A phenylalanine sits on a helix of the bacterial ribonuclease VapC, in a patch of greasy side chains fringed by charged and polar ones. That patch was the site for a 77-residue minibinder. Every structure and outcome here comes from a structural model, so each is a plausible prediction that nobody has measured.

Target: MMRVMLDTSAYSAFMRGHPELAHALQQADEIYLNAVIVGELLAGFMRGKYRKKNQLELQQFLASPRVSIVDINEETAERYAVILDALWKAGTPIPTNDIWIAASAMQHGCRLLSADAHYQKVGQIIVGHFEAS

Starting binder: SREEKEEEWLPDPLTKLIIKIGARVSVDATDDDDEAEALLIKFAKEVFPWTPSVMKKLLKLALKFLEEKRRERRRRQ

Predicted structure:
């Protein structure tokens, strides 16, 4: 069972045709986003020229049976606290949204696909890092 | 059933989306029809499983989307 989570950078790169991400998503059994990731995508669409097109594309992506939005709940919050504590002890803070995304990936046993180097500081998760270029 | 599963090699919605994205990127990269087709085949080989029967079906679908994207480009011009 291969589970992946996409952050905003990974979703955007996938929609631009990044082959490594297309391959990873084709291979995945389950593909996850959480509410933080979706919120970041929607907010970005509101600022861009192609709001309705981007919203429709996201709806089509979310309609795939392999794609789910997972809840942020008490189990997520427990993992958020573990990750935040570890980052503070290491002196390597990352943005709060990234901690919530990492906590979801930890909770669901997902490999997190991201272009963001911040996640390399999170030892509790497996990161599939790619170059956004 | 097993017969349905062999015919289920038919692409699921995510696989169709991936091929459609590949076709769009290929059309956007060049006006040369032969070059666009070559780019799409390269993309498909990087992304998808390689049994001959699966690849044959993928290429039929990919060429359909490639032509759709060419028509869309012409309408925008």
């Amino acid at each position: 069972m291969m589970r992946v989570m996409l952050d905003t950078s990974a979703y955007s790169a996938f929609m631009r045709g990044h082959p490594e991400l297309a391959h990873a998503l084709q291979q995945a059994d389950e593909i996850y986003l959480n509410a933080v990731i979706v919120g970041e995508l929607l907010a970005g669409f509101m600022r861009g020229k192609y709001r309705k097109k981007n919203q429709l594309e996201l709806q089509q992506f979310l309609a795939s049976p392999r794609v789910s939005i997972v809840d942020i709940n008490e189990e997520t919050a427990e993992r958020y606290a573990v990750i935040l504590d570890a980052l503070w002890k290491a002196g390597t803070p990352i943005p709060t949204n990234d901690i919530w995304i990492a906590a979801s990936a930890m909770q669901h046993g997902c490999r997190l696909l991201s272009a963001d180097a911040h996640y390399q500081k999170v030892g509790q998760i497996i990161v599939g890092h790619f170059e956004a270029s | 059933s097993r017969e349905e599963k062999e015919e289920e090699w038919l692409p699921d919605p995510l696989t169709k989306l991936i091929i459609k994205i590949g076709a769009r990127v290929s059309v956007d990269a060049t006006d040369d029809d032969d070059e666009a087709e070559a780019l799409l085949i390269k993309f498909a080989k990087e992304v998808f499983p390689w049994t001959p029967s699966v690849m044959k079906k993928l290429l039929k679908l990919a060429l359909k989307f490639l032509e759709e994207k060419r028509r869309e480009r012409r309408r925008r011009q």

In the starting model, the binder's helix 2 laid L14, L17, I18 and I21 across the target's F14, M15, L25 and F61. Salt bridges flanked this stripe, from binder D12 to target R66 and from binder R24 to target E57. Binder F43, V47 and F48 rested beside it, on the target's A22 and Q26.

Each variant was compared with its parent, the best design up to that point. All mutations are in the binder.

## Variant 1: along helix 2

L17F+I18F+V25E came out far behind in the prediction. In the parent, binder L17 and I18 both touched the target's F14, while V25 only grazed the target's R16 and G17. The model could not place the variant reliably. Two rigid rings may have crowded a surface suited to aliphatic side chains, though the new charge could also have contributed.

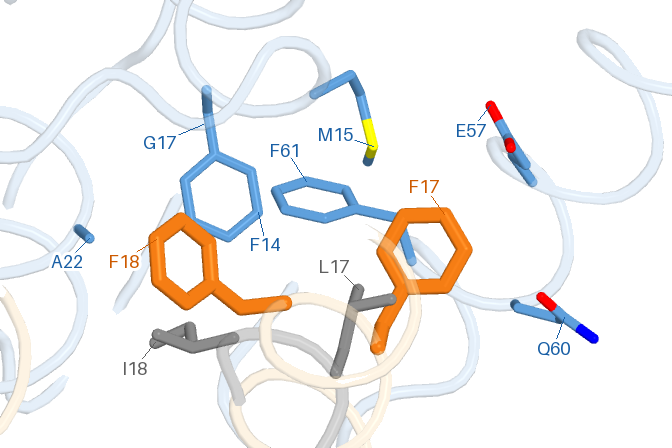
L17F and I18F near target F14, M15 and F61, with old side chains in gray, new ones in orange and target residues in blue. The close-ups each come from a single predicted structure, whose polar contacts are dashed; the text goes by what most predictions agree on, which may be fewer bonds.

## Variant 2: a proline and a ring

P13G+F43L was computed to be strongly unfavorable. Binder P13 had rested against the target's P65, and F43 against its A22. No dependable binding arrangement emerged. Glycine loosens the backbone and leucine offers less surface than phenylalanine, so either might have cost support at the edges.

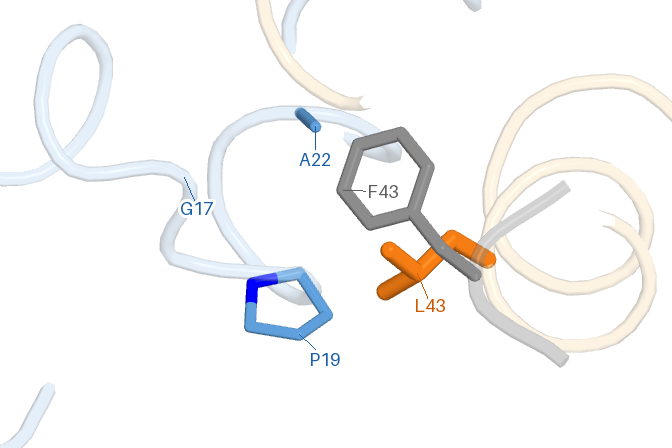
F43L near target P19 and A22, with the variant laid onto the parent's pose.

## Variant 3: two tryptophans

D12W+L14W fell well behind the parent in the prediction. Binder D12 had paired with the target's R66, while L14 nestled among the target's L25, F61 and R66. The variant's position was uncertain, but the mutations removed a complementary charge and added considerable bulk around the same arginine.

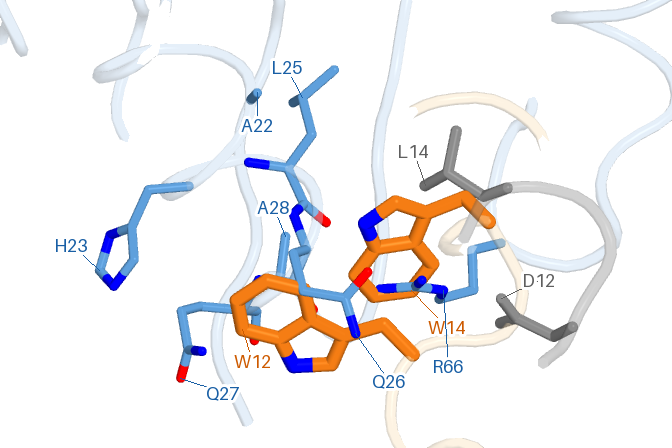
D12W and L14W near target L25, Q26 and R66, with the variant laid onto the parent's pose.

## Variant 4: polar groups

L14Q+F48Y was computed to be unfavorable by a wide margin, with no trustworthy docking. Glutamine put an amide where binder L14 had met mostly greasy neighbors, and burying an amide without hydrogen-bond partners is costly. Tyrosine added a hydroxyl to the ring that had touched the target's Q26. Their effects could not be separated.

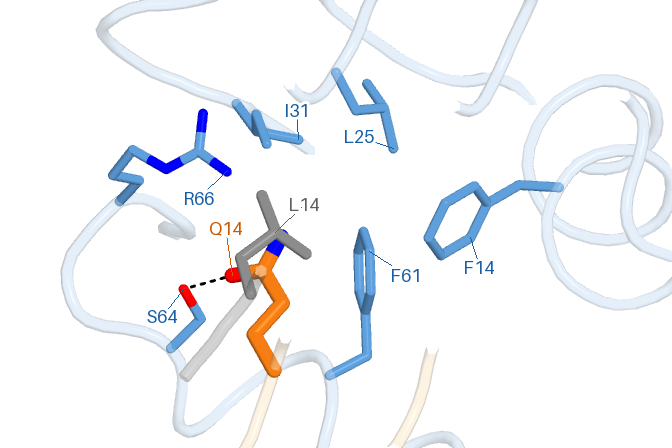
L14Q among target L25, I31, F61 and R66.

## Variant 5: around the rim

The prediction put P13V+F43W+F48H far behind. The original residues had touched the target's P65, A22 and Q26, respectively, and the model found no convincing arrangement for their replacements. Tryptophan may have been too large for its space and histidine too polar, while valine gave up proline's backbone constraint.

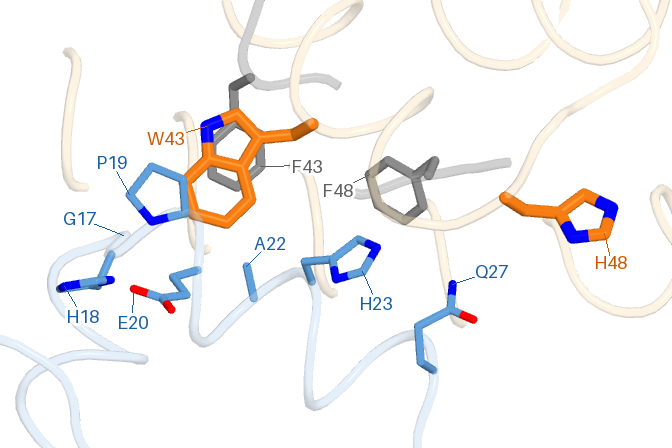
F43W and F48H near target P19, A22 and H23, with the variant laid onto the parent's pose.

## Variant 6: the flanking positions

D12Q+P13F+R24W was computed to be highly unfavorable. Binder R24 had both paired with the target's E57 and hydrogen-bonded to the backbone of its M15. Neither tryptophan there nor glutamine at position 12 could form a salt bridge, and P13F added bulk beside the target's P65. Losing both charge pairs may explain why the variant had no clear placement.

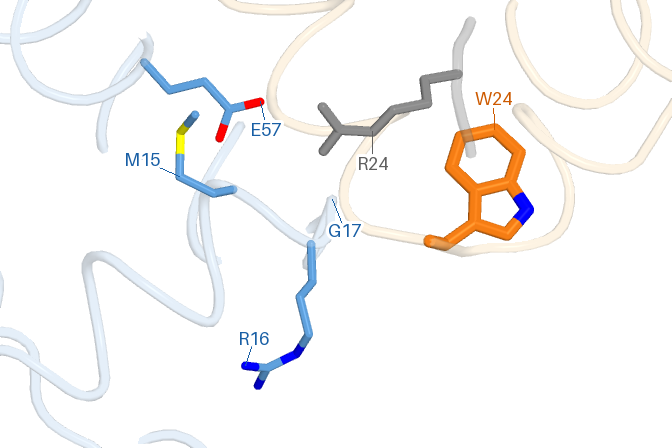
R24W near target M15 and E57, with the variant laid onto the parent's pose.

## Variant 7: isoleucine to leucine

I18L+I21L+F48Y came out a long way behind in the prediction, and its docking was unresolved. Both binder isoleucines had touched the target's F14, with I18 also reaching Q26 and I21 reaching M15. Leucine is similarly greasy but branches farther from the backbone, so shape may have mattered. F48Y, shared with variant 4, was another possible cause.

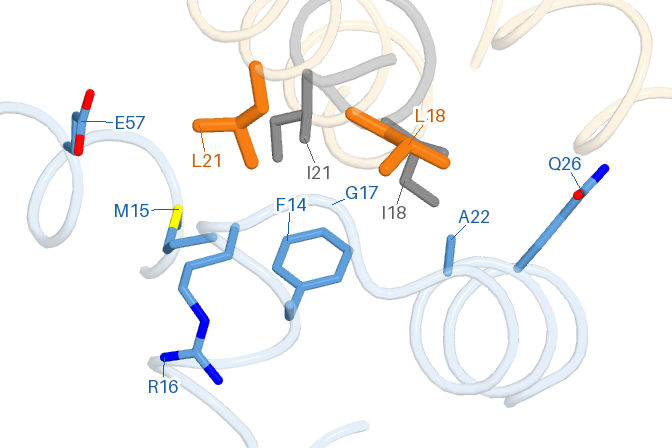
I18L and I21L near target F14, M15 and Q26.

## Variant 8: aromatics in the stripe

L14F+I18Y was computed to be very unfavorable. Binder L14 and I18, one helical turn apart, had covered the target's L25, F61 and F14 between them. The model gave no reliable picture of the new contacts. Two rings might have held the helix away from that surface.

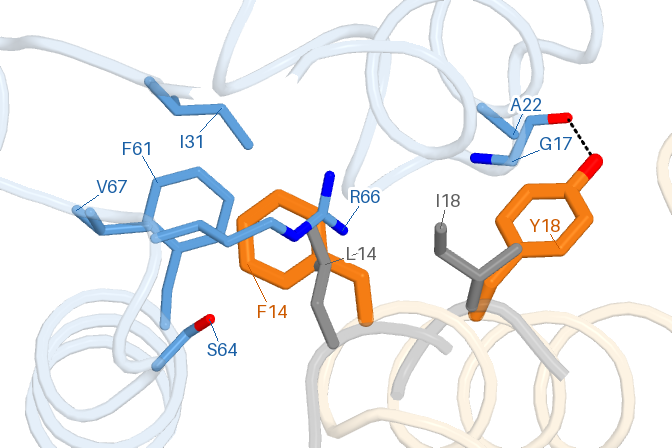
L14F and I18Y near target A22, I31, F61 and R66.

## Variant 9: center and edges

P13F+I21L+E46D landed far behind in the prediction, again without a credible placement. Binder E46 had only brushed the target's P19 and H23, and aspartate kept its charge. The other mutations altered firmer contacts, with the target's P65 and with its F14 and M15, making them likelier but unconfirmed causes.

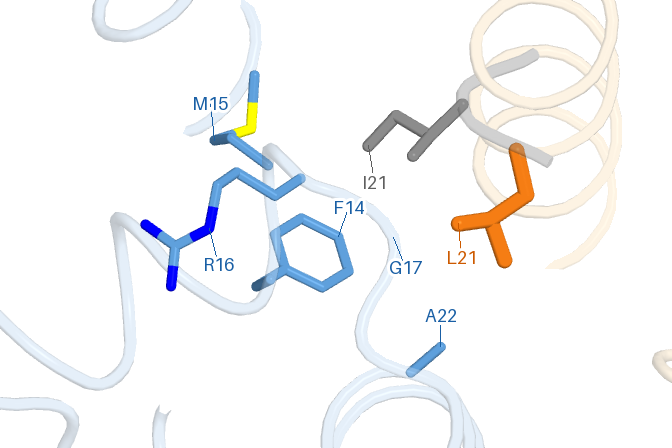
I21L near target F14 and M15, with the variant laid onto the parent's pose.

## Variant 10: helices 3 and 4

E46R+K56P came out ahead in the prediction and became the parent. Where binder E46 had hardly engaged the target, R46 formed a salt bridge with the target's E20. Neighboring binder V47 also gained contact with the target's Q26.

Offering a long, positive side chain to an acidic rim residue was the most plausible source of the gain. Position 56 had no lasting target contact before or after, but proline could have altered the binder's fold, so arginine cannot take sole credit.

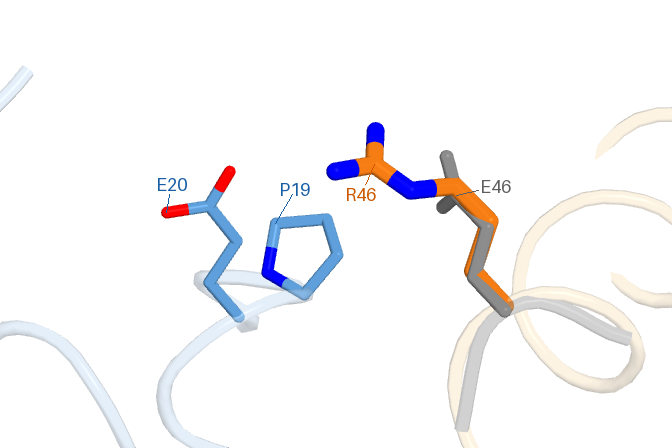
E46R beside target P19 and E20.

## Variant 11: hydrophobic swaps

L14W+V25I+F43L was computed to be strongly unfavorable against the new parent. It enlarged the binder residue facing the target's L25 and F61, shrank the one on its A22, and slightly extended the marginal V25. The model could not settle on a complex. All three positions stayed hydrophobic, suggesting that greasiness alone was not enough.

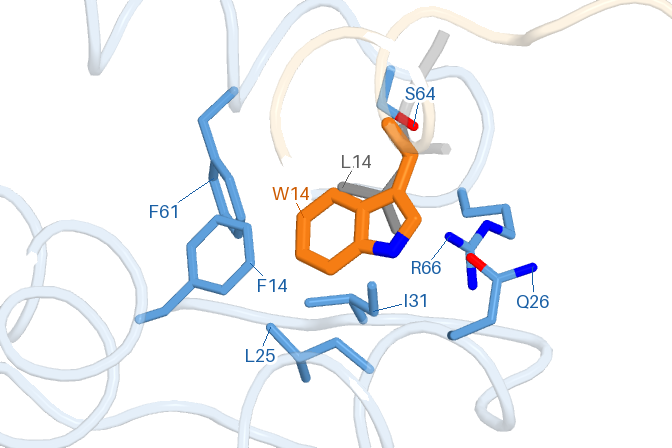
L14W among target F14, L25, F61 and R66.

## Variant 12: serine, phenylalanine and isoleucine

D12S+R24F+V47I came out far behind in the prediction, with no firm placement. As in variant 6, the binder lost the charges that had paired with the target's R66 and E57, which may account for the similar result. Isoleucine also added bulk where binder V47 had met the target's A22 and Q26.

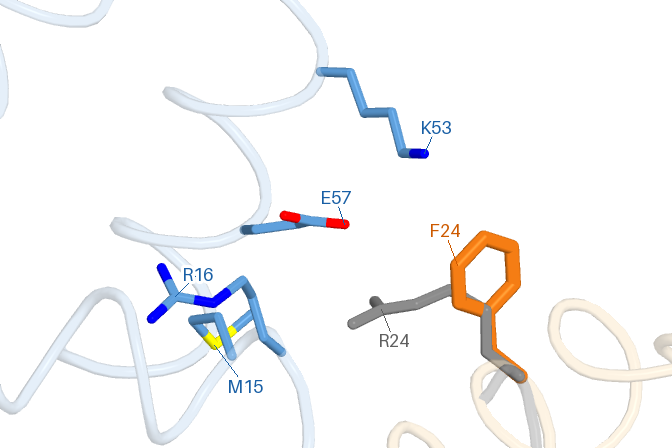
R24F near target M15, K53 and E57, with the variant laid onto the parent's pose.

## Variant 13: a truncation and a charge reversal

The computed effect of L17A+R24E+V47I was heavily unfavorable, and the new contacts were indeterminate. Alanine probably could not span the target's F14 and F61 as binder L17 had. Glutamate at position 24 would have faced the target's E57 with a like charge, and V47I again enlarged the side chain beside the target's A22.

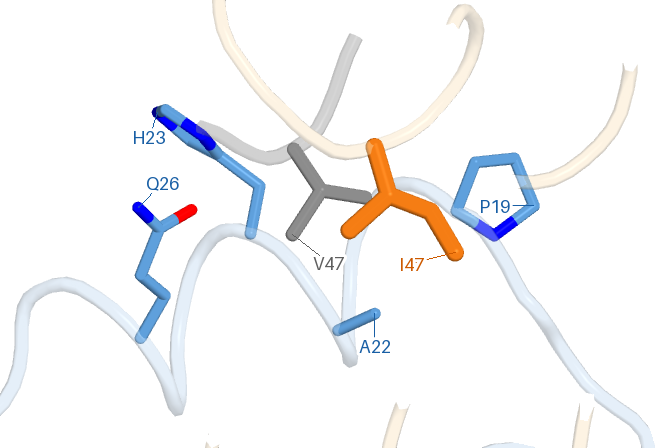
V47I near target A22, H23 and Q26.

## Variant 14: positions 12 and 15

D12M+T15F trailed the parent badly in the prediction. Binder M12 still touched the target's R66, but without a salt bridge. Binder F15 lay against the target's Q26 and R66, where threonine had only skimmed the arginine, while binder L14 lost touch with the target's L25 and R66. The new nonpolar contacts seemingly did not make up for the missing charge pair.

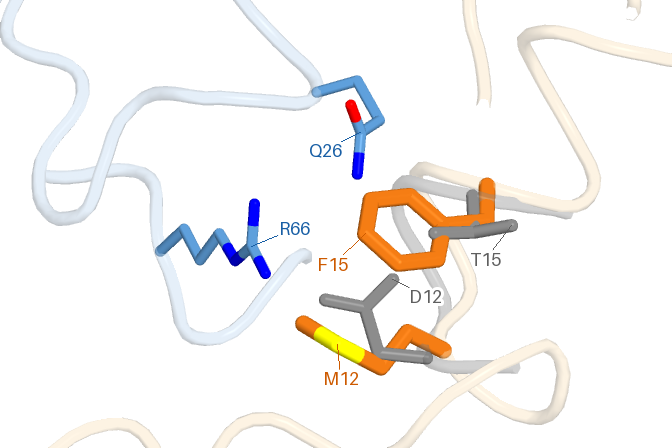
D12M and T15F beside target Q26 and R66.

## Variant 15: larger side chains

L14F+K20R+F48W was computed to be unfavorable by a large margin. The binder's new F14 kept leucine's partners and also reached the target's F14, I31 and S64. Binder W48 stayed on the target's Q26, and position 20 remained unengaged. The binder's P49 and V47 backbone even gained contacts with the target's H23. These contacts did not explain the result: touching more of the target did not make a better design.

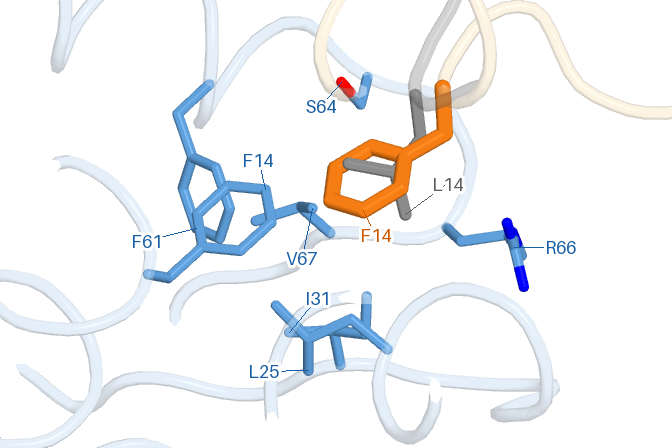
L14F among target F14, L25, I31, F61 and R66.

## Variant 16: a longer acid, a shorter branch

D12E+L14V came out far behind in the prediction. Binder E12 preserved the salt bridge to the target's R66. Binder V14 touched the target's I31 and R66, but no longer its L25 or F61. The shorter reach to F61 was a plausible cause, although the longer acid might also have shifted the fit.

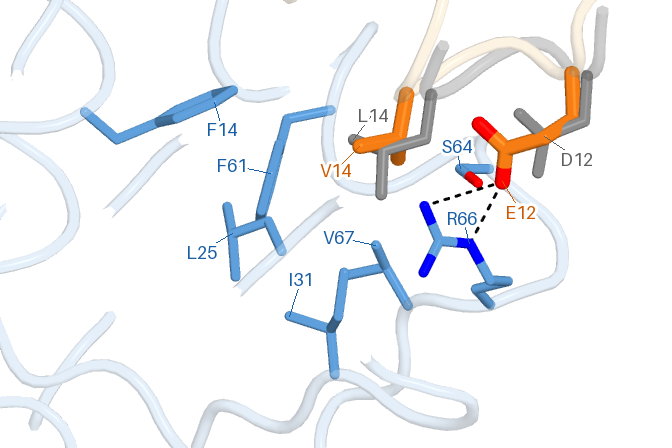
D12E and L14V near target L25, I31, F61 and R66.

## Variant 17: helices 1, 3 and 4

W9R+A44V+K69R was computed to be favorable and became the next parent. None of these positions had held a stable target contact, and 44 and 69 still did not. Binder R9, however, formed a salt bridge with the target's D29 and hydrogen bonds to the backbone of its Q26 and A28. It also lay against the target's R66 despite their like charges.

Elsewhere, binder K5 paired with target D29, binder E6 hydrogen-bonded to target Q26, and binder D12 to target S64. Binder P13 left the target's P65, and L14 left its L25 and R66 while keeping F61. Arginine's ability to donate several hydrogen bonds probably helped draw helix 1 into the interface, though it was not tested alone.

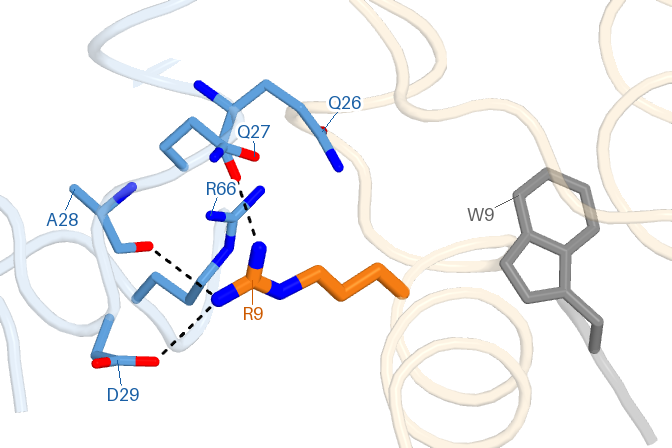
W9R near target Q26, A28, D29 and R66, with the old binder laid onto the new pose.

## Variant 18: positions 8 and 31

E8R+D31E came out level in the prediction, so the parent was kept. Neither position engaged the target steadily, before or after. Although next to binder R9, the new arginine found no partner, which suggests that placement mattered more than added positive charge.

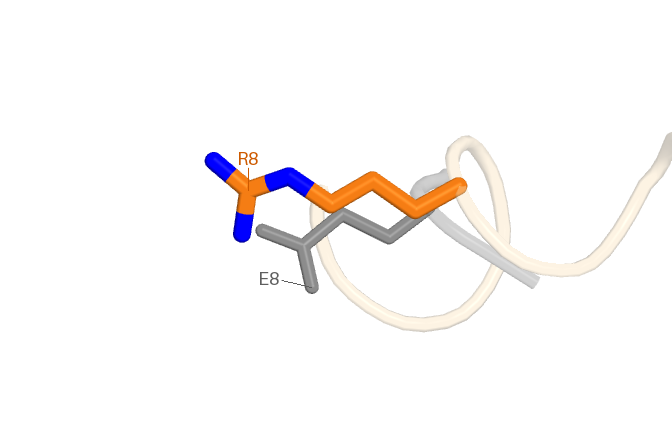
E8R, with no target residue close enough to be drawn.

## Variant 19: two loops

P11K+T51I was computed to be about neutral and was not carried forward. Neither the old nor the new residues held onto the target. Binder W50 and the V47 backbone gained hydrogen bonds to the target's Q26, and binder P49 met its H23. Meanwhile, binder E6 lost the target's Q26 and binder F43 lost its A22. These exchanges may have roughly canceled.

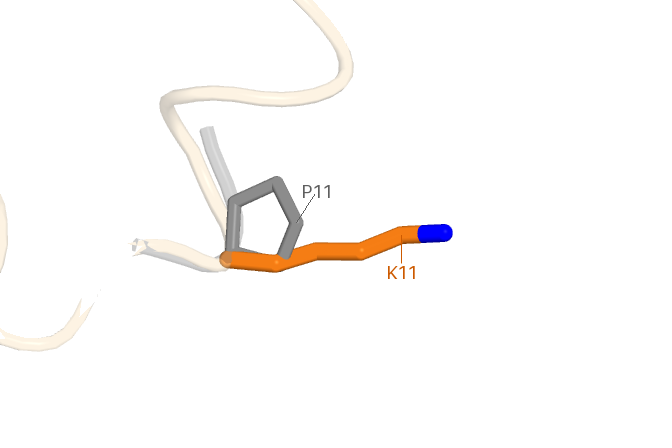
P11K, with no target residue near enough to appear.

## The best design and what the target wants

The best design was variant 17, carrying W9R+A44V+E46R+K56P+K69R. It came out far ahead of the start in the prediction, with a confidently modelled interface.

Final binder: SREEKEEERLPDPLTKLIIKIGARVSVDATDDDDEAEALLIKFVKRVFPWTPSVMPKLLKLALKFLEERRRERRRRQ

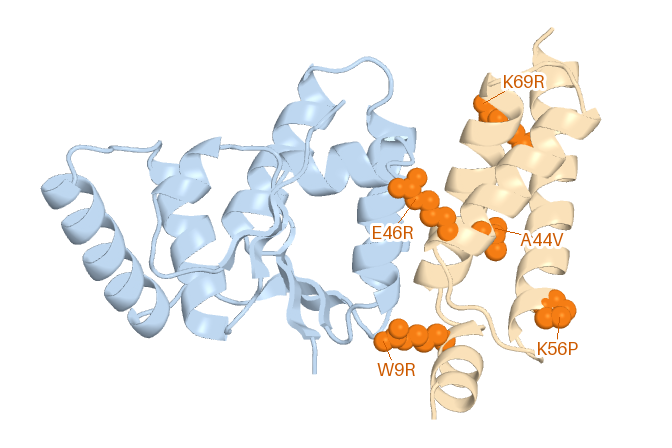
The final complex, with the target in pale blue, the binder in pale orange and side chains that differ from the start as orange spheres.

The predictions favor a center of medium-sized aliphatic side chains: binder L14 and L17 against the target's F61, and L17, I18 and I21 around its F14 and M15. Binder F43, V47 and F48 extend that nonpolar surface over the target's P19, A22 and Q26, while binder P13 sits against the target's A63 and S64.

Around the rim, they favor complementary charges: aspartate at binder position 12 for target R66, and arginines at 24 for target E57, at 46 for target E20 and at 9 for target D29. Those at 9 and 24 also hydrogen-bond to the target's backbone. Binder K5 and E6 add polar contacts with the target's D29 and Q26.

The changes to avoid are enlarging, shortening or adding polarity to the central side chains, and removing the charges at 12 and 24. Because mutations always came in groups, these are patterns rather than verdicts on single residues. Both predicted gains left the center's sequence intact and placed an arginine within reach of a target acid at the edge.